Researcher: The target is a Bacillaceae protein containing the MpsC domain of a Na+-translocating membrane potential-generating system.

Its sequence is: MWEKQFESEKWIKQQIAQLYNRVNQEMYEVGVKTLKVELLQNKCIIFAEHKRVPALRALEQGNRALAEQVDAALVDEFKKRLHHLLVKELELPVRTVLKDFDPASGAASTVIYLNEKER

The starting nanobody, numbered sequentially, is: QVQLQESGGGLVQPGGSLRLSCAASGFTFSSKDMYWVRQAPEKGLEWVSTISADGDSTYYKDSVKGRFTVSRDNAKNTLYLQMNSLKPEDAAQYYCARVRFGPGSFRPELYRGQGTQVTVSS

In silico complex, binder last:
């Protein structure tokens, strides 16, 4: 018999945070300064402050247009990897992962949408 | 019919070790992530550990990390939890479990066995 009541909010937030950190470590090899996961009904919002990889900072100083293109491509790849891990590791019914990143401040936001098809 | 049966619990002194087992049947065990959860008297169910279907990824609650090791043998349909350096706060009924998420919800549903008791006393 499937049960709904175990202490799940803290647990699922921790699991999502771990997957986010894994993707970040794999792609950038630097840590995240702060990370906060919030559950809002059928969505999950992740607020993060990222450290800037020194090579990307140097590129930014010399060629900002290229650095912006690189940042956008890395965000797209991050979204793909995170989506994959959420489905594979947690079996979440993920519809899409949205993400934006401001390299000047280091702030990023990510929103996970679940499929909302009813039982 | 899904069935999970835990065993290996017992009484142990602080610092001791126990190895829990969970026999699974009624589903394709090798295709499912598996969980250990526990419940102390008059408390809710608490997540302890997760292992991925293929066994390549393992996850632990912070308070047991470094002391507990989850593993699985997909050929034997068996899940294990090796518990070392046991503390009084680890005393609980331990369950192996499956977890699933329905559409539009981050609140998982849990299916567990009947559990096995772990008691830690001096």
């Amino acid at each position: 018999m499937w049960e709904k009541q175990f202490e799940s909010e803290k647990w699922i937030k921790q699991q999502i945070a771990q997957l986010y950190n894994r993707v970040n470590q794999e792609m950038y090899e630097v840590g995240v300064k702060t990370l906060k996961v919030e559950l809002l009904q059928n969505k999950c919002i992740i607020f993060a402050e990222h450290k800037r990889v020194p090579a990307l900072r140097a590129l930014e100083q010399g060629n900002r247009a290229l650095a912006e293109q690189v940042d956008a491509a890395l965000v797209d790849e991050f979204k793909k990897r995170l989506h994959h891990l959420l489905v594979k590791e947690l079996e979440l019914p993920v519809r899409t992962v949205l993400k934006d990143f401001d390299p000047a401040s280091g702030a990023a936001s990510t929103v996970i949408y679940l499929n909302e098809k009813e039982r | 019919q899904v069935q999970l049966q835990e065993s290996g619990g017992g009484l142990v002194q602080p610092g001791g070790s126990l190895r829990l087992s969970c026999a699974a049947s009624g589903f394709t065990f090798s295709s499912k992530d598996m969980y250990w959860v526990r419940q102390a008297p008059e408390k809710g169910l608490e997540w302890v550990s997760t292992i991925s279907a293929d066994g390549d990824s393992t996850y632990y609650k912070d308070s047991v990390k470094g002391r507990f090791t989850v593993s699985r043998d997909n050929a034997k349909n068996t899940l294990y939890l090796q518990m070392n350096s046991l503390k009084p706060e680890d005393a609980a009924q331990y369950y192996c479990a499956r977890v699933r998420f329905g559409p539009g919800s981050f609140r998982p549903e849990l299916y567990r066995g009947q559990g096995t008791q772990v008691t830690v006393s001096s």

What is the site like?

Modeller: It includes the target's N-terminal loop around W2, helical W11, a hydrophobic patch around I16, L39, L92 and L114, and charged K88, E89 and E91. All structures and changes in binding here are predictions, not measurements. Each design is made from and compared with the best so far, the reference.

Researcher: What does Y35E/F101M/F106V do? The binder's CDR1 Y35 rests on target W11, while in CDR3, F101 meets W11, I12 and L92, and F106 covers the hydrophobic patch.

Modeller: Predicted binding is reduced, with no reliable pose. Losing aromatic packing is a plausible cause, but no single edit can be blamed.

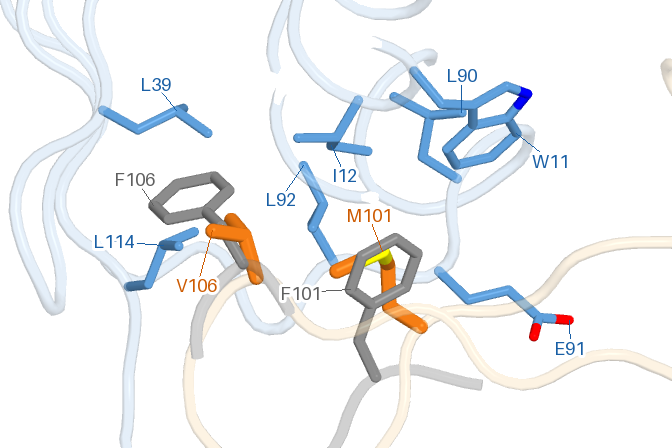
F106V and F101M near target W11, L39 and L92, with old side chains gray, new ones orange and target residues blue. Each close-up shows one of several predicted models, with close polar atoms joined by dashes; some don't hold up in repeat predictions, and the text doesn't count them.

Researcher: And L110I? This CDR3 leucine touches target F6 and shares a backbone hydrogen bond with E3.

Modeller: Predicted binding is essentially unchanged, so the reference stays. The similarly hydrophobic isoleucine keeps both contacts and also leans on E3.

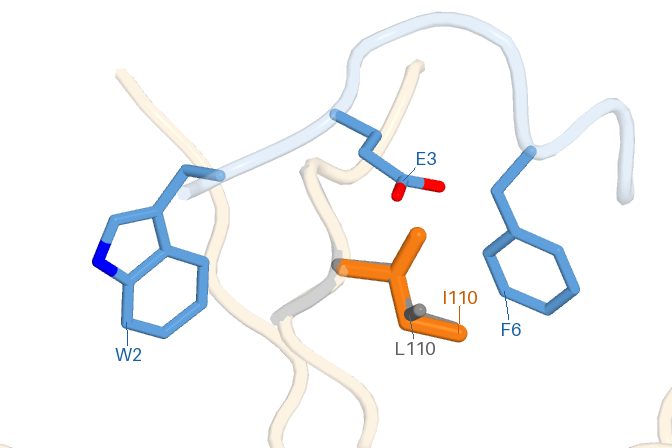
L110I beside target W2, E3 and F6.

Researcher: What about R100H, where CDR3's arginine lies against target W2?

Modeller: It is predicted to bind worse. The pose is uncertain, though histidine may lack the necessary reach or charge.

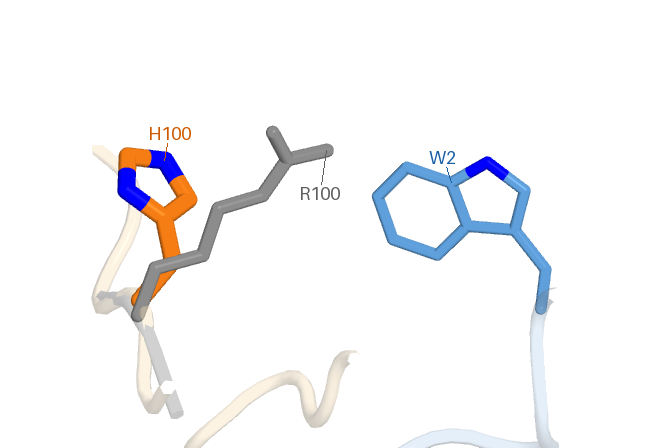
R100H beside target W2.

Researcher: And S31T/V99I/G104R? CDR1's S31 grazes target E91. In CDR3, V99 grazes W2, W11 and E91, and G104 bonds backbone to backbone with N115.

Modeller: A predicted loss, without a dependable pose. Arginine might crowd the backbone pairing, but its effect is not isolated.

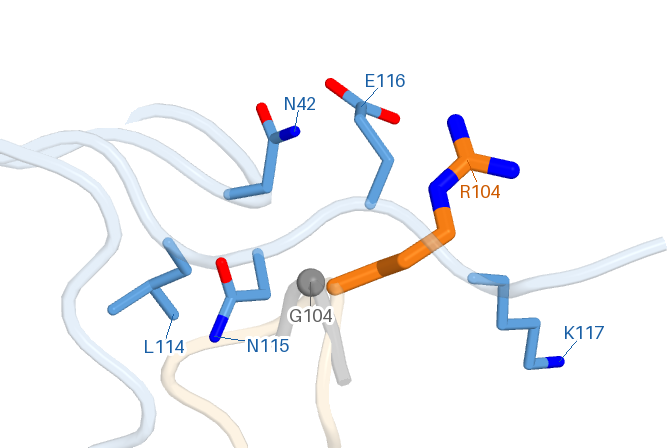
G104R near target N42, N115 and E116.

Researcher: How does S105M/F106L/E109Y fare in CDR3? S105 brushes target L114, F106 covers the patch, and E109 contacts W2 and K4.

Modeller: It is inferior by the score. The new contacts are unclear, although leucine may cover the patch less fully.

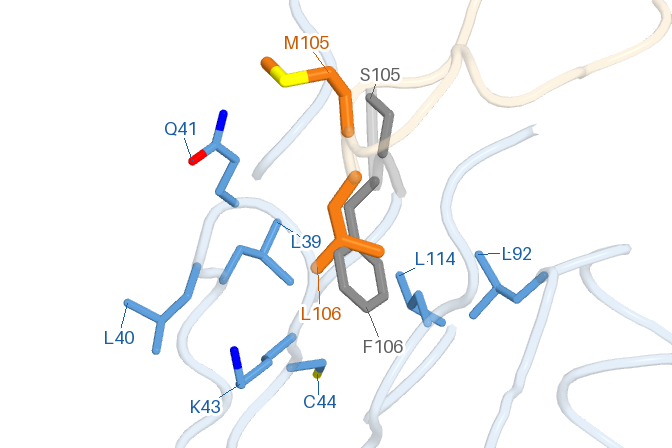
F106L and S105M near target L39, C44 and L114.

Researcher: And S105I/F106Y/E109R, at the same positions?

Modeller: The modelled interaction gets weaker. No trustworthy pose emerges to show which edit matters.

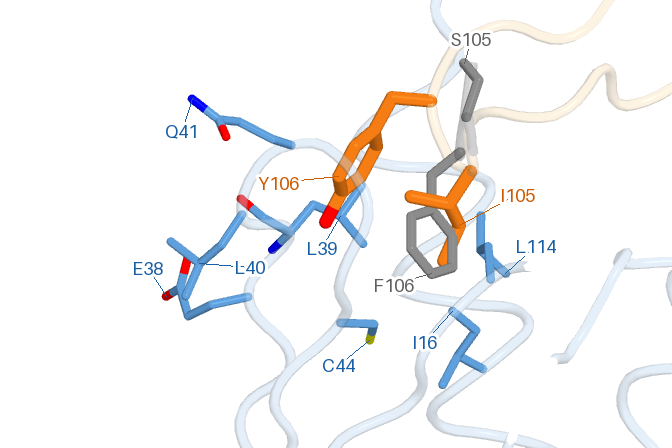
F106Y and S105I laid onto the earlier pose, near target I16, L39 and L114.

Researcher: What about K32R in CDR1? The lysine only grazes target E91.

Modeller: Predicted binding is improved, making this the reference. Arginine forms a salt bridge with E91 and hydrogen bonds to the target backbone at K88 and E89. The pose shifts: binder R98 also pairs with E91, while Y35 and W47 leave target W11. Either the local bonds or the rearrangement could be responsible.

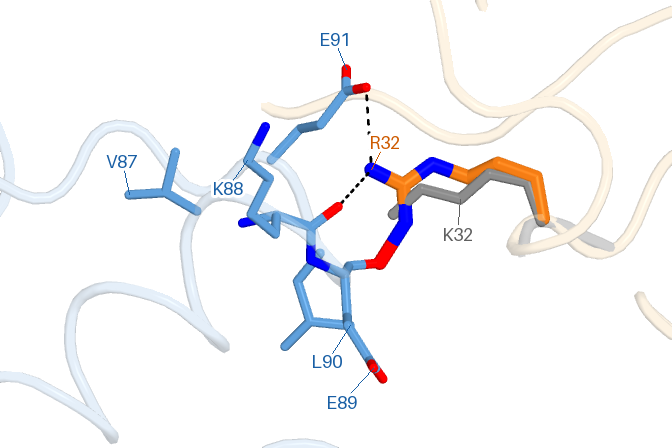
K32R near target K88, E89 and E91, with the old binder laid onto the new pose.

Researcher: And Y59W/P103A/S105R? CDR2's Y59 now has no stable contact. In CDR3, P103 lies on target E116, K117 and E118, and S105 brushes L92 and L114.

Modeller: A large predicted loss, with the pose unresolved. Removing proline may loosen the loop, though the other edits could contribute.

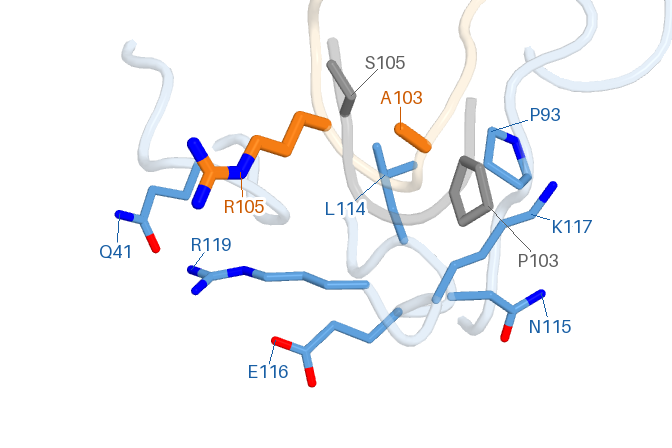
P103A and S105R near target L114, E116 and K117.

Researcher: What does R100G do, now that the arginine forms a salt bridge with target E118?

Modeller: Predicted binding is greatly reduced. There is no reliable pose, but glycine cannot make that bridge and may leave CDR3 too flexible.

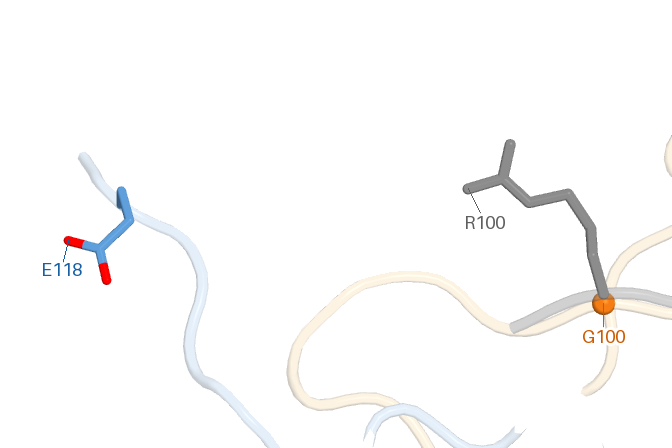
R100G beside target E118.

Researcher: And F106Y alone, where phenylalanine sits on the target's hydrophobic patch?

Modeller: It is far inferior by the score and cannot be placed with confidence. Tyrosine adds only a hydroxyl, suggesting that the patch has no room or polar partner for one.

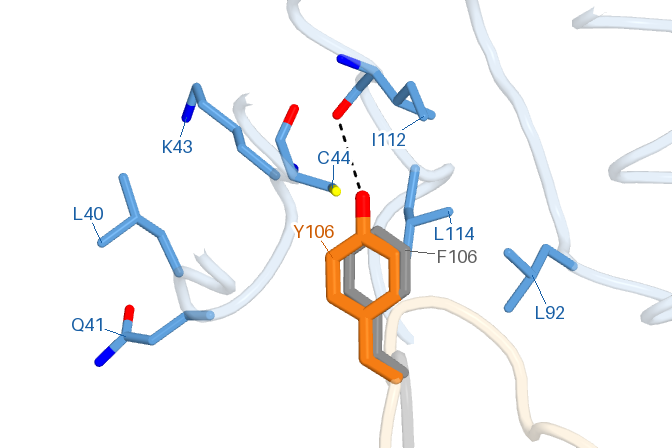
F106Y near target C44, I112 and L114.

Researcher: What about R32I, replacing the arginine bonded to target K88, E89 and E91?

Modeller: It is predicted to bind better and becomes the reference. Isoleucine simply rests against E91, and binder S31 gains contact with target K88. Arginine's bonds thus appear dispensable, but the contacts do not explain why isoleucine is preferred.

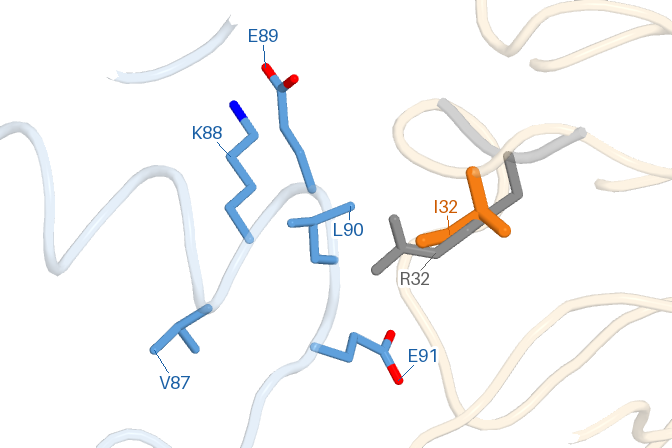
R32I near target K88, E89 and E91.

Researcher: And F101L/P103Y/L110I? Here F101 touches target I12, L90 and L92, P103 lies along E116 to E118, and L110 meets W2.

Modeller: The modelled interaction gets much weaker, leaving the pose in doubt. Since L110I was neutral earlier, lost packing at 101 or a reshaped loop at 103 seems likelier to be the cause.

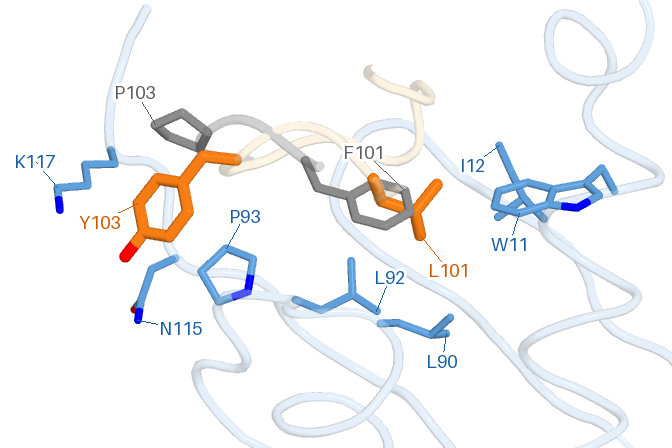
P103Y and F101L near target I12, L92 and K117.

Researcher: How about D33N in CDR1? The aspartate has no lasting target contact.

Modeller: A predicted gain, and the new reference. Asparagine hydrogen bonds to the target backbone at K88 and E89 and touches E91. The pose shifts, returning binder Y35 and W47 to target W11 and breaking R98's salt bridge. A neutral hydrogen bond donor probably suits this acidic neighbourhood better than a negative charge.

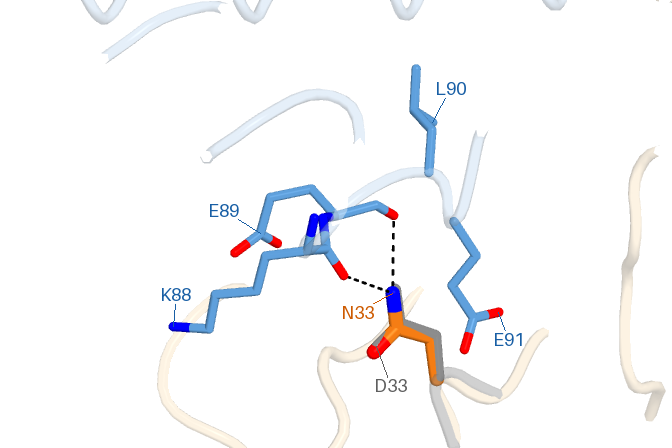
D33N near target K88, E89 and E91, with the old binder laid onto the new pose.

Researcher: And I32R/D56S/F101Y? I32 now grazes target E91, CDR2's D56 has no stable partner, and F101 contacts W11, I12 and L92.

Modeller: Predicted binding is reduced. R32 only brushes E91, S56 hydrogen bonds to target K88, and Y101 trades W11 for E91 and P93. Changes at 32 or 101 may outweigh serine's new bond.

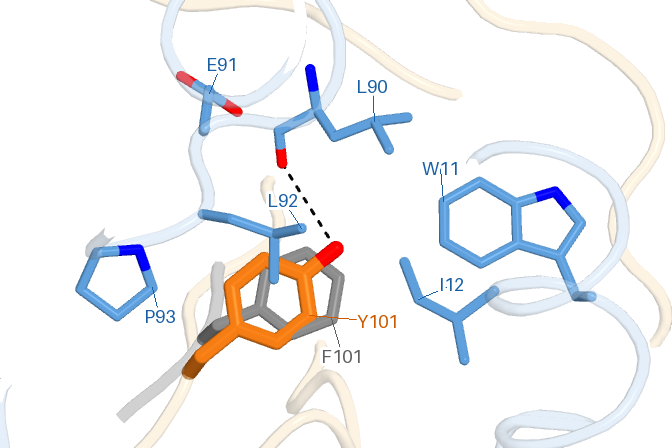
F101Y near target W11, E91 and P93.

Researcher: What about R98M? This CDR3 arginine lies against target W2.

Modeller: It is predicted to bind far worse. Methionine finds no steady contact, and the pose shifts, taking binder Y35 and W47 off target W11 and breaking N33's bond to K88. Arginine may help hold the binder's orientation.

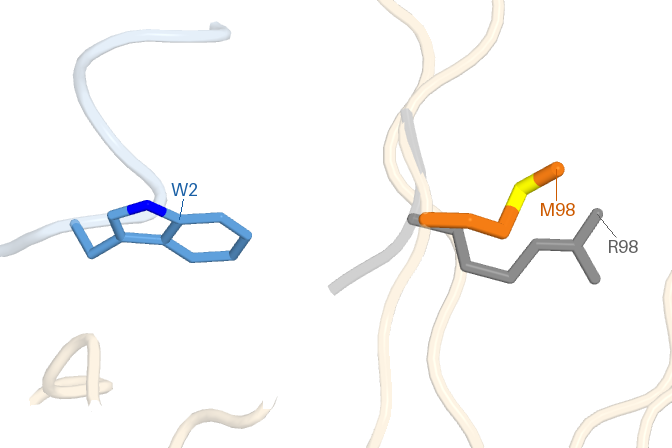
R98M beside target W2.

Researcher: And S52T/D56S/G102P? In CDR2, S52 brushes target E89 and D56 lacks a partner, while CDR3's G102 grazes P93.

Modeller: This design is superior by the score and becomes the reference. T52 packs against E89, S56 hydrogen bonds to target K88, and P102 still only grazes P93. Binder N33 adds a backbone hydrogen bond to E91, and F101 reaches P93. Closer CDR2 contacts or a stiffer CDR3 could help, but the edits are not separated.

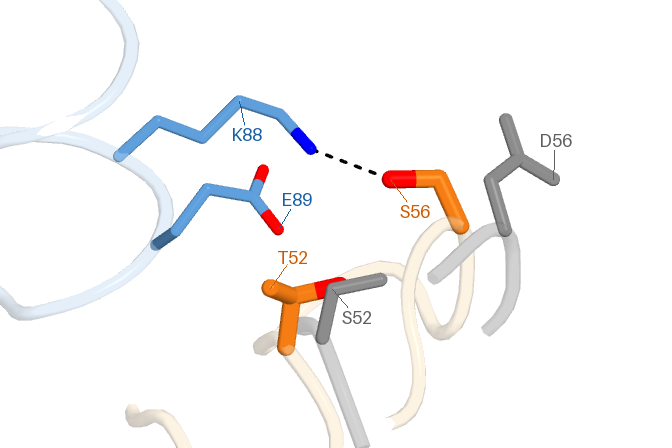
S52T and D56S beside target K88 and E89.

Researcher: What does R100L do, with the arginine again resting on target W2?

Modeller: The modelled interaction gets weaker. Leucine keeps the W2 contact, but binder P108 loses target W11. Together with histidine and glycine, this suggests that arginine's length or charge matters beyond simple packing.

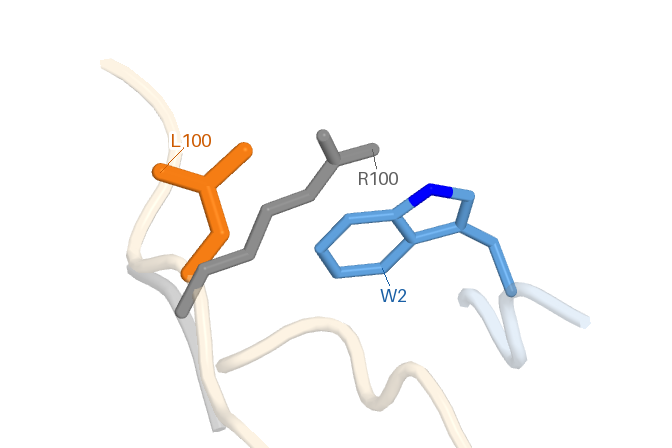
R100L beside target W2.

Researcher: And F101Y alone? The phenylalanine contacts target W11, I12, L92 and P93.

Modeller: A predicted loss. Tyrosine hydrogen bonds to the backbone of target L90 but leaves W11 and I12. The bond apparently does not repay the lost hydrophobic packing.

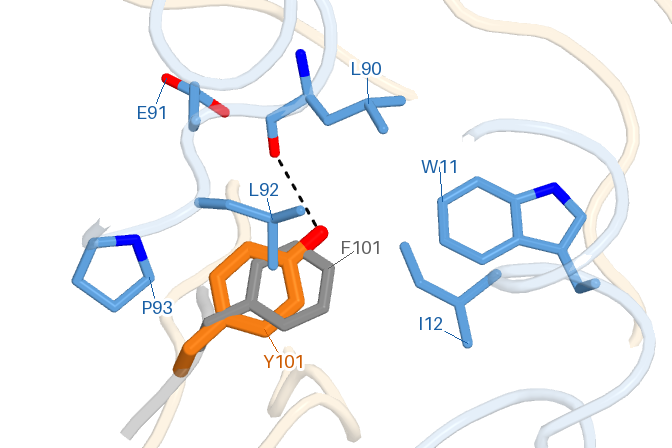
F101Y near target W11, I12 and L90.

Researcher: Which design is best overall?

Modeller: The one carrying K32I/D33N/S52T/D56S/G102P. It is predicted to bind far better than the start, with a confidently modelled interface.

Its sequence is: QVQLQESGGGLVQPGGSLRLSCAASGFTFSSINMYWVRQAPEKGLEWVSTITADGSSTYYKDSVKGRFTVSRDNAKNTLYLQMNSLKPEDAAQYYCARVRFPPGSFRPELYRGQGTQVTVSS

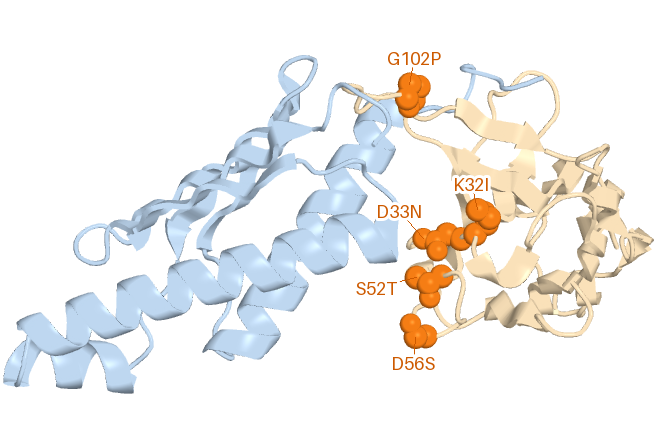
The final complex, with the target pale blue, the binder pale orange and side chains that differ from the start as orange spheres.

Researcher: What does this target want from a binder?

Modeller: The predictions favor a CDR3 with phenylalanine at 106 on the hydrophobic patch, another at 101 against target W11 and I12, and arginines at 98 and 100 beside W2. The best design also keeps P103 and G104 along the target's C-terminal loop, residues 108 to 112 along its N-terminal stretch, and aromatic Y35 and W47 on W11.

Facing target K88, E89 and E91, they favor neutral binder residues: isoleucine at 32, asparagine at 33 and, as a set with P102, threonine at 52 and serine at 56. They disfavor a negative charge at 33, a hydroxyl on either phenylalanine, and the tested replacements of either arginine.